# Side-chain substitutions in a minibinder against an abasic site processing protein

The target was the abasic site processing protein from Prochlorococcus.

Target sequence: MCGRFELKTKFENLPKVLKQDYPSALNTKYETQNLIRPNDPVLVIKNEGKIQTTFMTWGFISPWAKDPFDKRRPRPFNARSESVEEKKLFSGSWKHKRCLIPASGFFEKKYRIRKDNYETFWLGGIWSKWSSLDGAELESCCILTTEANDLVKRLHHRMPVIIPNGYEKNWTDQVKDTDELKGLIPIMRGWPSSGWITEEINKKPTTQMSLF

Starting minibinder: MTRRERAYRRLRYVLRRYMGITNTPDSVEEPVTYDLPTDDGAPSATLVMYKQGDDVVFMVKPRGLTYFIRFLADQ

The predicted pose of the binder on its target:
Amino acid sequence: MCGRFELKTKFENLPKVLKQDYPSALNTKYETQNLIRPNDPVLVIKNEGKIQTTFMTWGFISPWAKDPFDKRRPRPFNARSESVEEKKLFSGSWKHKRCLIPASGFFEKKYRIRKDNYETFWLGGIWSKWSSLDGAELESCCILTTEANDLVKRLHHRMPVIIPNGYEKNWTDQVKDTDELKGLIPIMRGWPSSGWITEEINKKPTTQMSLF
Amino acid sequence: MTRRERAYRRLRYVLRRYMGITNTPDSVEEPVTYDLPTDDGAPSATLVMYKQGDDVVFMVKPRGLTYFIRFLADQ
Repeated sequence: MCGRFELKTKFENLPKVLKQDYPSALNTKYETQNLIRPNDPVLVIKNEGKIQTTFMTWGFISPWAKDPFDKRRPRPFNARSESVEEKKLFSGSWKHKRCLIPASGFFEKKYRIRKDNYETFWLGGIWSKWSSLDGAELESCCILTTEANDLVKRLHHRMPVIIPNGYEKNWTDQVKDTDELKGLIPIMRGWPSSGWITEEINKKPTTQMSLF
Repeated sequence: MTRRERAYRRLRYVLRRYMGITNTPDSVEEPVTYDLPTDDGAPSATLVMYKQGDDVVFMVKPRGLTYFIRFLADQ
């Protein structure tokens, strides 16, 4: 499972949609993240009528939870794309709340997987909104997974769903019906391994706690 | 009362109701980091306030679990 990733991209090199939206969406300084793990904050692109940049918790919280802070309840950080439509916990978010999570690389075992030019890519995700009776909102997400391609399967049998650059609206826009939703399946099916590399990590990243 | 002050009062209710955290400062300022202690002196949460558009957001990190709790501008 994808349980660790990084966003080492300098602000000027972020995807256009993030670079253009971040300054007006968030009044906190952009910082790179060398290691992002479950329950860490993640930068997310969502769409509730327009593209929006926000921070979410990585760890999916049920929108109907009575106590979303109860750590004894599961908070999945991945969801299998093959069953996401059928799982009660995920099906509403699959239908209505898809999101994009920028990354410069992800980790499996002792390896980093990234584009050979270190270009930022989109992890495909789903998100949820939990609301308290007094109007507090809590947003959380998880990363969709799929069968590993030839590059990743040497390390693990699963890999994150990667959404191609330029597909931000296709992925995040509301769909009219089940047929449009099924039209997203080819986008998720896999990214070609061409232009991607694996490289051994020689030491643990040390800067994950900078802003948060 | 400002949006920030109103949002913080609502956050104190959420912290008390859901996390049992009651030793919170009377007010917070942006951008400030607060360590909210437990009765035994260990940190119970880290609190940071920032804005997201017109909304007020609190990042709360109780014992390593990070939450972003947002209060909408029109509330």

All structures and binding effects here were computed, and none was measured in an experiment.

Step 1. The binder's Leu65→Val variant was predicted to hold the target more tightly than the starting design. Leucine in this loop rested against target Asn39, while valine touched both Asn39 and Arg75, so the compact branched side chain may have fitted better. The backbone of binder Arg63 also gained a hydrogen bond to target Lys71, though some contacts elsewhere were lost. The variant became the parent, the best design so far and the base for further substitutions.

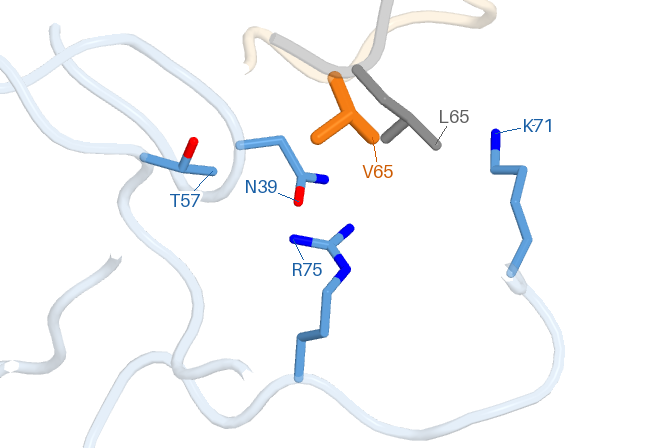
Leu65→Val, with the old side chain in gray, the new one in orange, and target Asn39, Lys71 and Arg75 in blue. Only one of the repeated predictions is pictured each time, with dashes for its possible hydrogen bonds; only those that persist from model to model count as bonds in the text.

Step 2. Variant Tyr18→Leu, modeled against the target, showed a large loss in affinity. This helix tyrosine had lain against target Asp67, Pro68, Phe69 and Trp130, and with leucine the binder could not be placed reliably. That partly aromatic patch probably favored a broad ring.

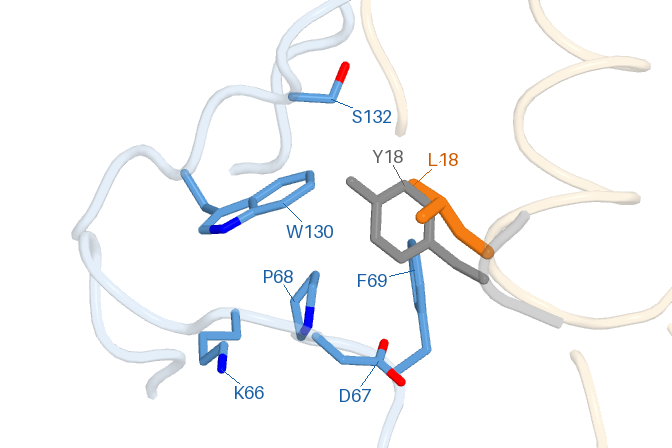
Tyr18→Leu beside target Asp67, Pro68, Phe69 and Trp130.

Step 3. Phe68→Tyr/Ile69→Val pushed predicted binding sharply downward. In the parent's fourth strand, Phe68 sat against target Pro41, Phe55 and Met56, and Ile69 against target Phe69. The variant had no dependable binding geometry. Burying a hydroxyl or shortening a nonpolar side chain could each have been costly, but the pairing left their effects unresolved.

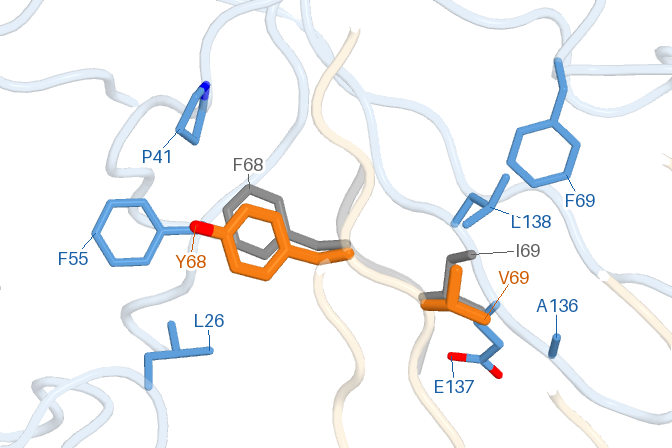
Phe68→Tyr/Ile69→Val with target Pro41, Phe55, Phe69 and Leu138.

Step 4. The Val14→His variant was expected to bind less tightly than the parent. Both side chains reached target Phe69 from the helix, but binder Gln52 stopped packing against target Thr54, and binder Arg63 lost its hydrogen bond to target Lys71. The larger, more polar histidine may have shifted how the binder sat.

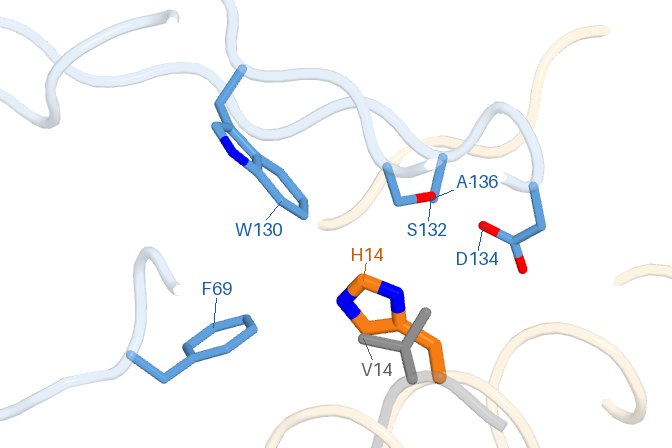
Val14→His near target Phe69, Trp130 and Asp134.

Step 5. For Val65→Gln, the computed result was a loss in affinity. Where valine had simply packed against target Asn39 and Arg75, glutamine hydrogen-bonded to both and touched target Lys71. Binder Tyr67 also gained a hydrogen bond to target Arg75. These added contacts did not explain the loss, although immobilizing a flexible polar side chain and stripping away its water can cost more than hydrogen bonds repay.

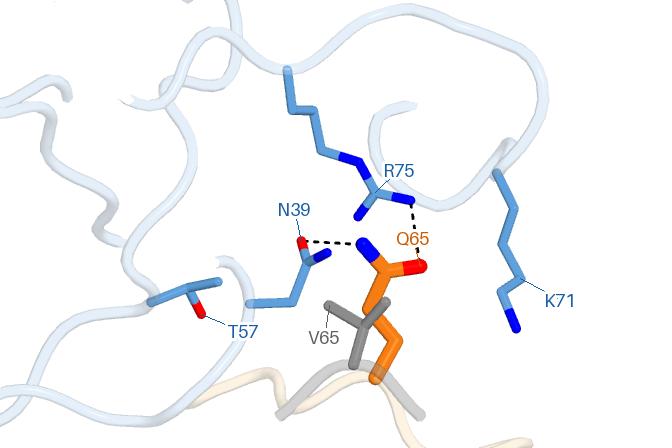
Val65→Gln among target Asn39, Lys71 and Arg75.

Step 6. Phe71→Ile/Leu72→Phe sent modeled binding steeply down. Binder Phe71, at the end of the fourth strand, had touched target Ala136, and Leu72 in the following loop had touched target Glu137. No trustworthy complex emerged, so it remained unclear whether removing one ring or adding the other mattered more.

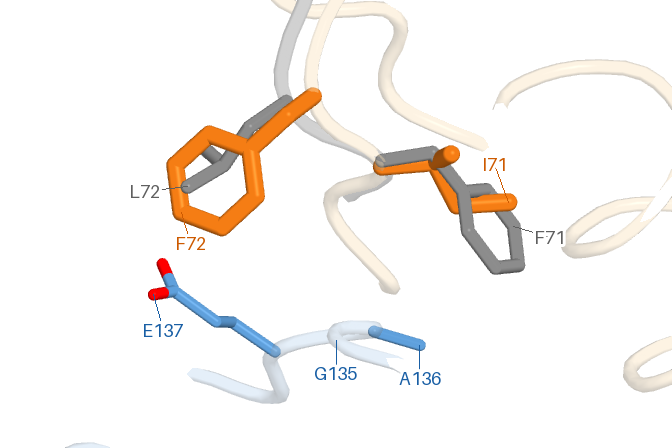
Phe71→Ile/Leu72→Phe alongside target Gly135, Ala136 and Glu137.

Step 7. The Tyr50→His variant was predicted to bind about as well as the parent. Tyrosine in the second strand only grazed target Leu26, Asn27 and Phe55. Histidine leaned on target Thr28 instead, and the backbone of binder Lys51 gained a hydrogen bond to target Asn27. Such a lightly engaged tyrosine probably had little to lose. The substitution was not kept.

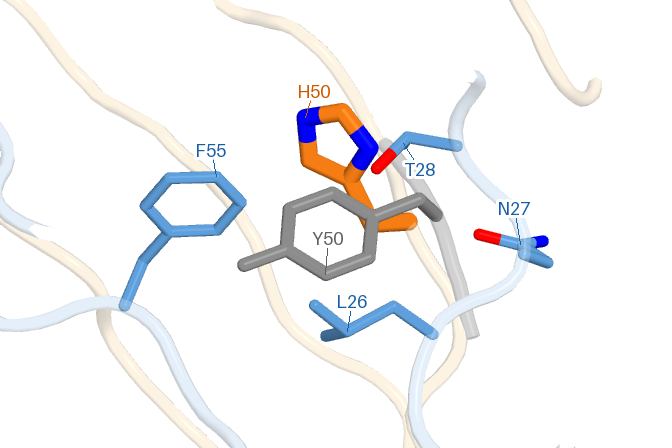
Tyr50→His near target Leu26, Asn27, Thr28 and Phe55.

Step 8. Variant Ile69→Asn/Arg70→Val came with a large loss in predicted affinity. Binder Ile69 had contacted target Phe69, while its strand neighbor Arg70 formed a salt bridge with target Glu139, a hydrogen bond to Thr54 and a backbone pairing with Glu137. The variant's placement was uncertain. Making a nonpolar contact polar, removing the positive charge, or both could have been responsible.

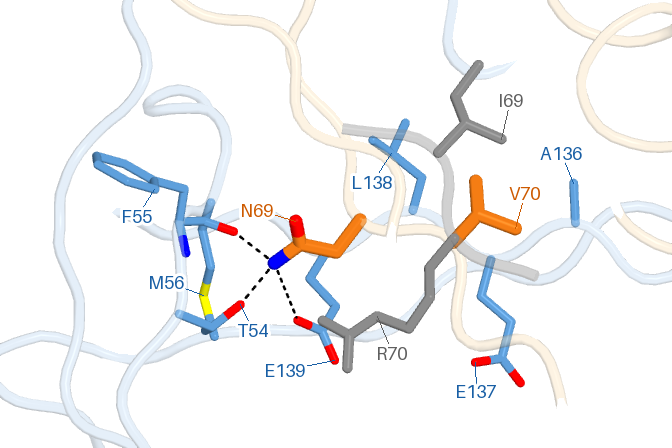
Ile69→Asn/Arg70→Val with target Thr54, Glu137, Leu138 and Glu139.

Step 9. Arg70→Asp alone drove computed binding far lower. The model gave no reliable arrangement, but charge offered a likely reason: aspartate replaced the salt bridge to target Glu139 with a negative group near both Glu137 and Glu139. Pairing with this acidic stretch apparently outweighed arginine's closeness to the target's positive Lys46.

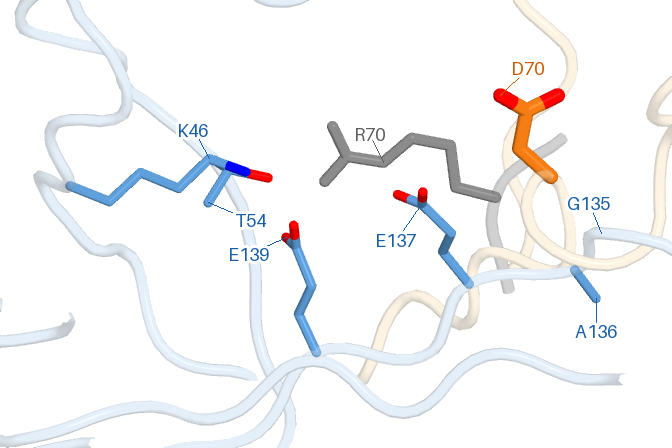
Arg70→Asp, with the variant laid onto the parent's pose, near target Lys46, Glu137 and Glu139.

Step 10. The Tyr50→Leu/Leu72→Pro variant was expected to bind more tightly than the parent. Leu50 only brushed target Thr28, and Pro72 kept the contact with target Glu137. Binder Lys51 gained packing and a backbone hydrogen bond with target Asn27, and binder Arg70 settled against target Glu137. Proline may have steadied the loop, though neither substitution was tested alone. Both passed into the new parent.

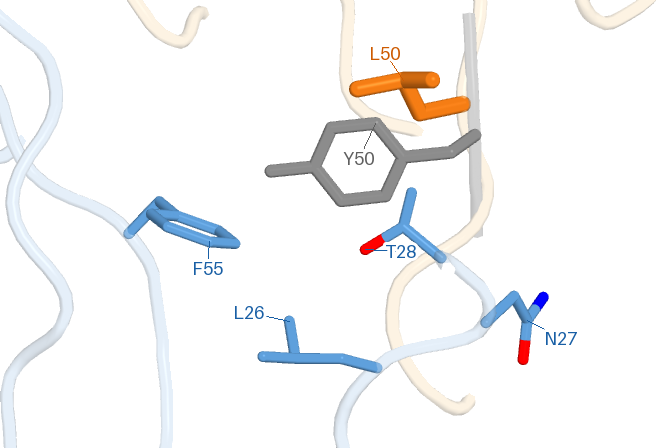
Tyr50→Leu beside target Leu26, Asn27, Thr28 and Phe55.

Step 11. Modeling Tyr18→Arg against the target gave a loss in affinity. Arginine formed a salt bridge with target Asp67 but gave up the tyrosine's packing against Asp67 and Phe69. Binder Val14 also left target Phe69, and binder Arg63 lost its bond to target Lys71. New contacts from binder Arg3 and Ala7 around target Asp134 apparently did not compensate, which again suggested that the ring mattered.

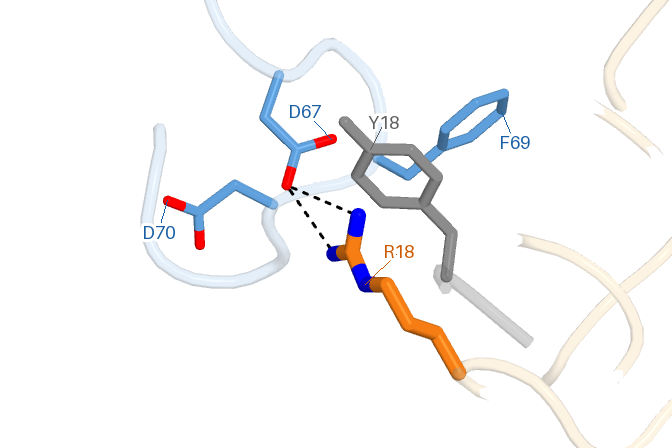
Tyr18→Arg, with the parent laid onto the new pose, near target Asp67, Phe69 and Asp70.

Step 12. Phe68→Met left predicted binding basically where it was. Methionine kept the contacts with target Phe55 and Met56, lost Pro41, and made a backbone hydrogen bond to Thr57, while binder Arg63 lost its bond to target Lys71. A flexible nonpolar side chain seemed able to stand in for this ring. The parent retained phenylalanine.

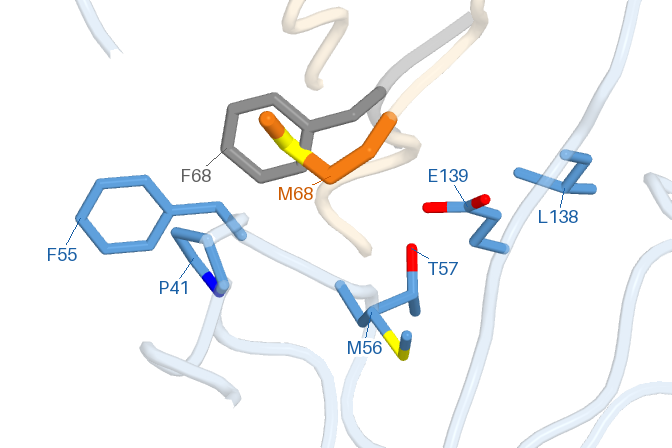
Phe68→Met among target Pro41, Phe55, Met56 and Thr57.

Step 13. The Tyr67→Arg variant was predicted to bind far less tightly than the parent. This fourth-strand tyrosine had nestled against target Phe69 and Leu138, and its replacement left no convincing docked structure. A positive charge was probably ill suited to those nonpolar residues, especially with target Arg75 nearby.

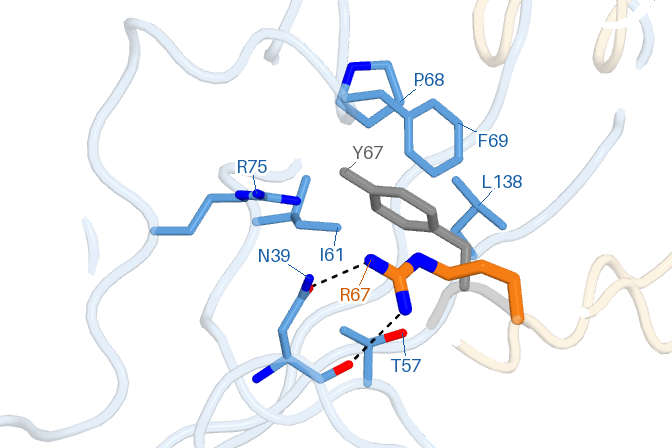
Tyr67→Arg with target Ile61, Phe69, Arg75 and Leu138.

Step 14. Variant Tyr13→Arg brought a gain in computed affinity. Tyrosine on the helix had scarcely reached target Asp134, whereas arginine formed a salt bridge with it. Binder Phe71 also picked up target Gly135, while binder Lys51 stopped packing against target Asn27. Unlike at position 18, arginine added a charge pair with little packing to sacrifice, which likely explained the difference. This became the parent.

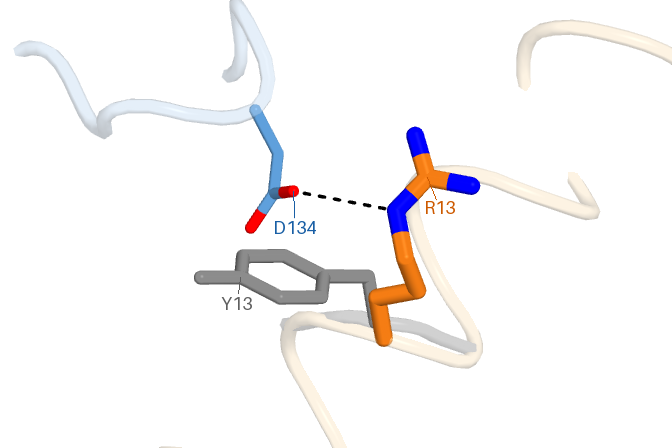
Tyr13→Arg next to target Asp134.

Step 15. Pro31→Gly/Lys51→Thr moved predicted binding upward. Loop position 31 made no lasting target contact before or after. Lys51 in the second strand had skimmed target Ala25, Leu26 and Asn27, and threonine held no stable contact. Binder Leu50 now rested against target Leu26, but the substituted residues' own contacts did not explain the gain. Both substitutions were carried forward.

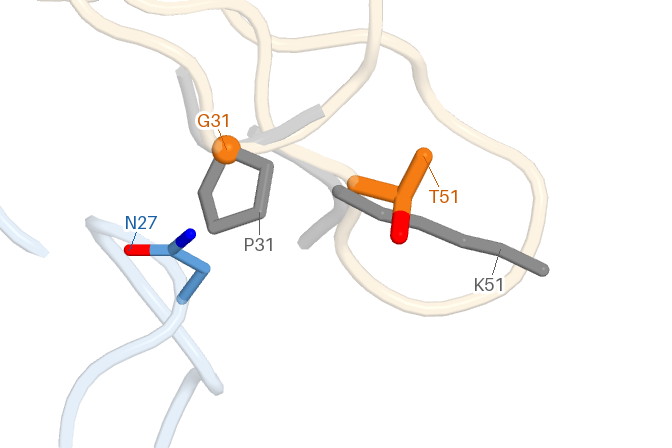
Pro31→Gly/Lys51→Thr, shown with target Asn27.

Step 16. The Tyr18→Arg/Gln52→Leu variant was expected to bind much more weakly than the parent. Arg18 still touched target Phe69 and Trp130 and hydrogen-bonded to the backbone of Lys66, but lost Asp67 and Pro68. In the second strand, Leu52 met target Leu26, giving up glutamine's contact with Pro23 and its hydrogen bonds to Thr54 and the Thr53 backbone. Tyr18→Arg alone had cost less on an earlier parent, so losing those bonds plausibly added to the damage.

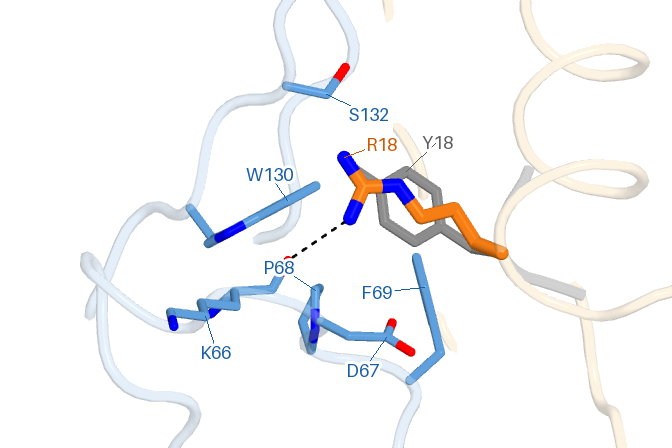
Tyr18→Arg among target Lys66, Asp67, Pro68, Phe69 and Trp130.

The best design overall came from step 15 and was predicted to bind far better than the start. It carried Tyr13→Arg/Pro31→Gly/Tyr50→Leu/Lys51→Thr/Leu65→Val/Leu72→Pro, and its interface was modeled with confidence.

Final minibinder: MTRRERAYRRLRRVLRRYMGITNTPDSVEEGVTYDLPTDDGAPSATLVMLTQGDDVVFMVKPRGVTYFIRFPADQ

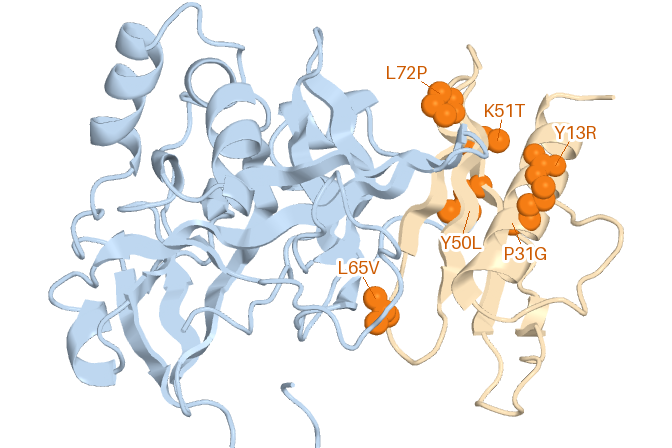
The whole final complex, with the target in pale blue, the binder in pale orange and the side chains that differ from the start as orange spheres.

The predictions favored an interface carried by the binder's helix and its fourth strand with the adjoining loops. Binder Val14, Tyr18, Met19, Tyr67 and Ile69 gathered around target Phe69, with tyrosine preferred at 18 and 67 and valine over histidine at 14. Position 68 accepted either phenylalanine or methionine against target Phe55 and Met56. Compact valine did best at 65, beside the backbone pairing of binder Thr66 with target Asn39. Arginine was favored at 13 and 70, facing target Asp134 and Glu139, and a hydrogen-bonding glutamine at 52 looked worth keeping. Positions 50 and 51 allowed more freedom.

The models argued against an acid at 70, replacing the rings at 18 and 67, and trading established nonpolar packing for polar groups, even when those offered a new hydrogen bond or salt bridge.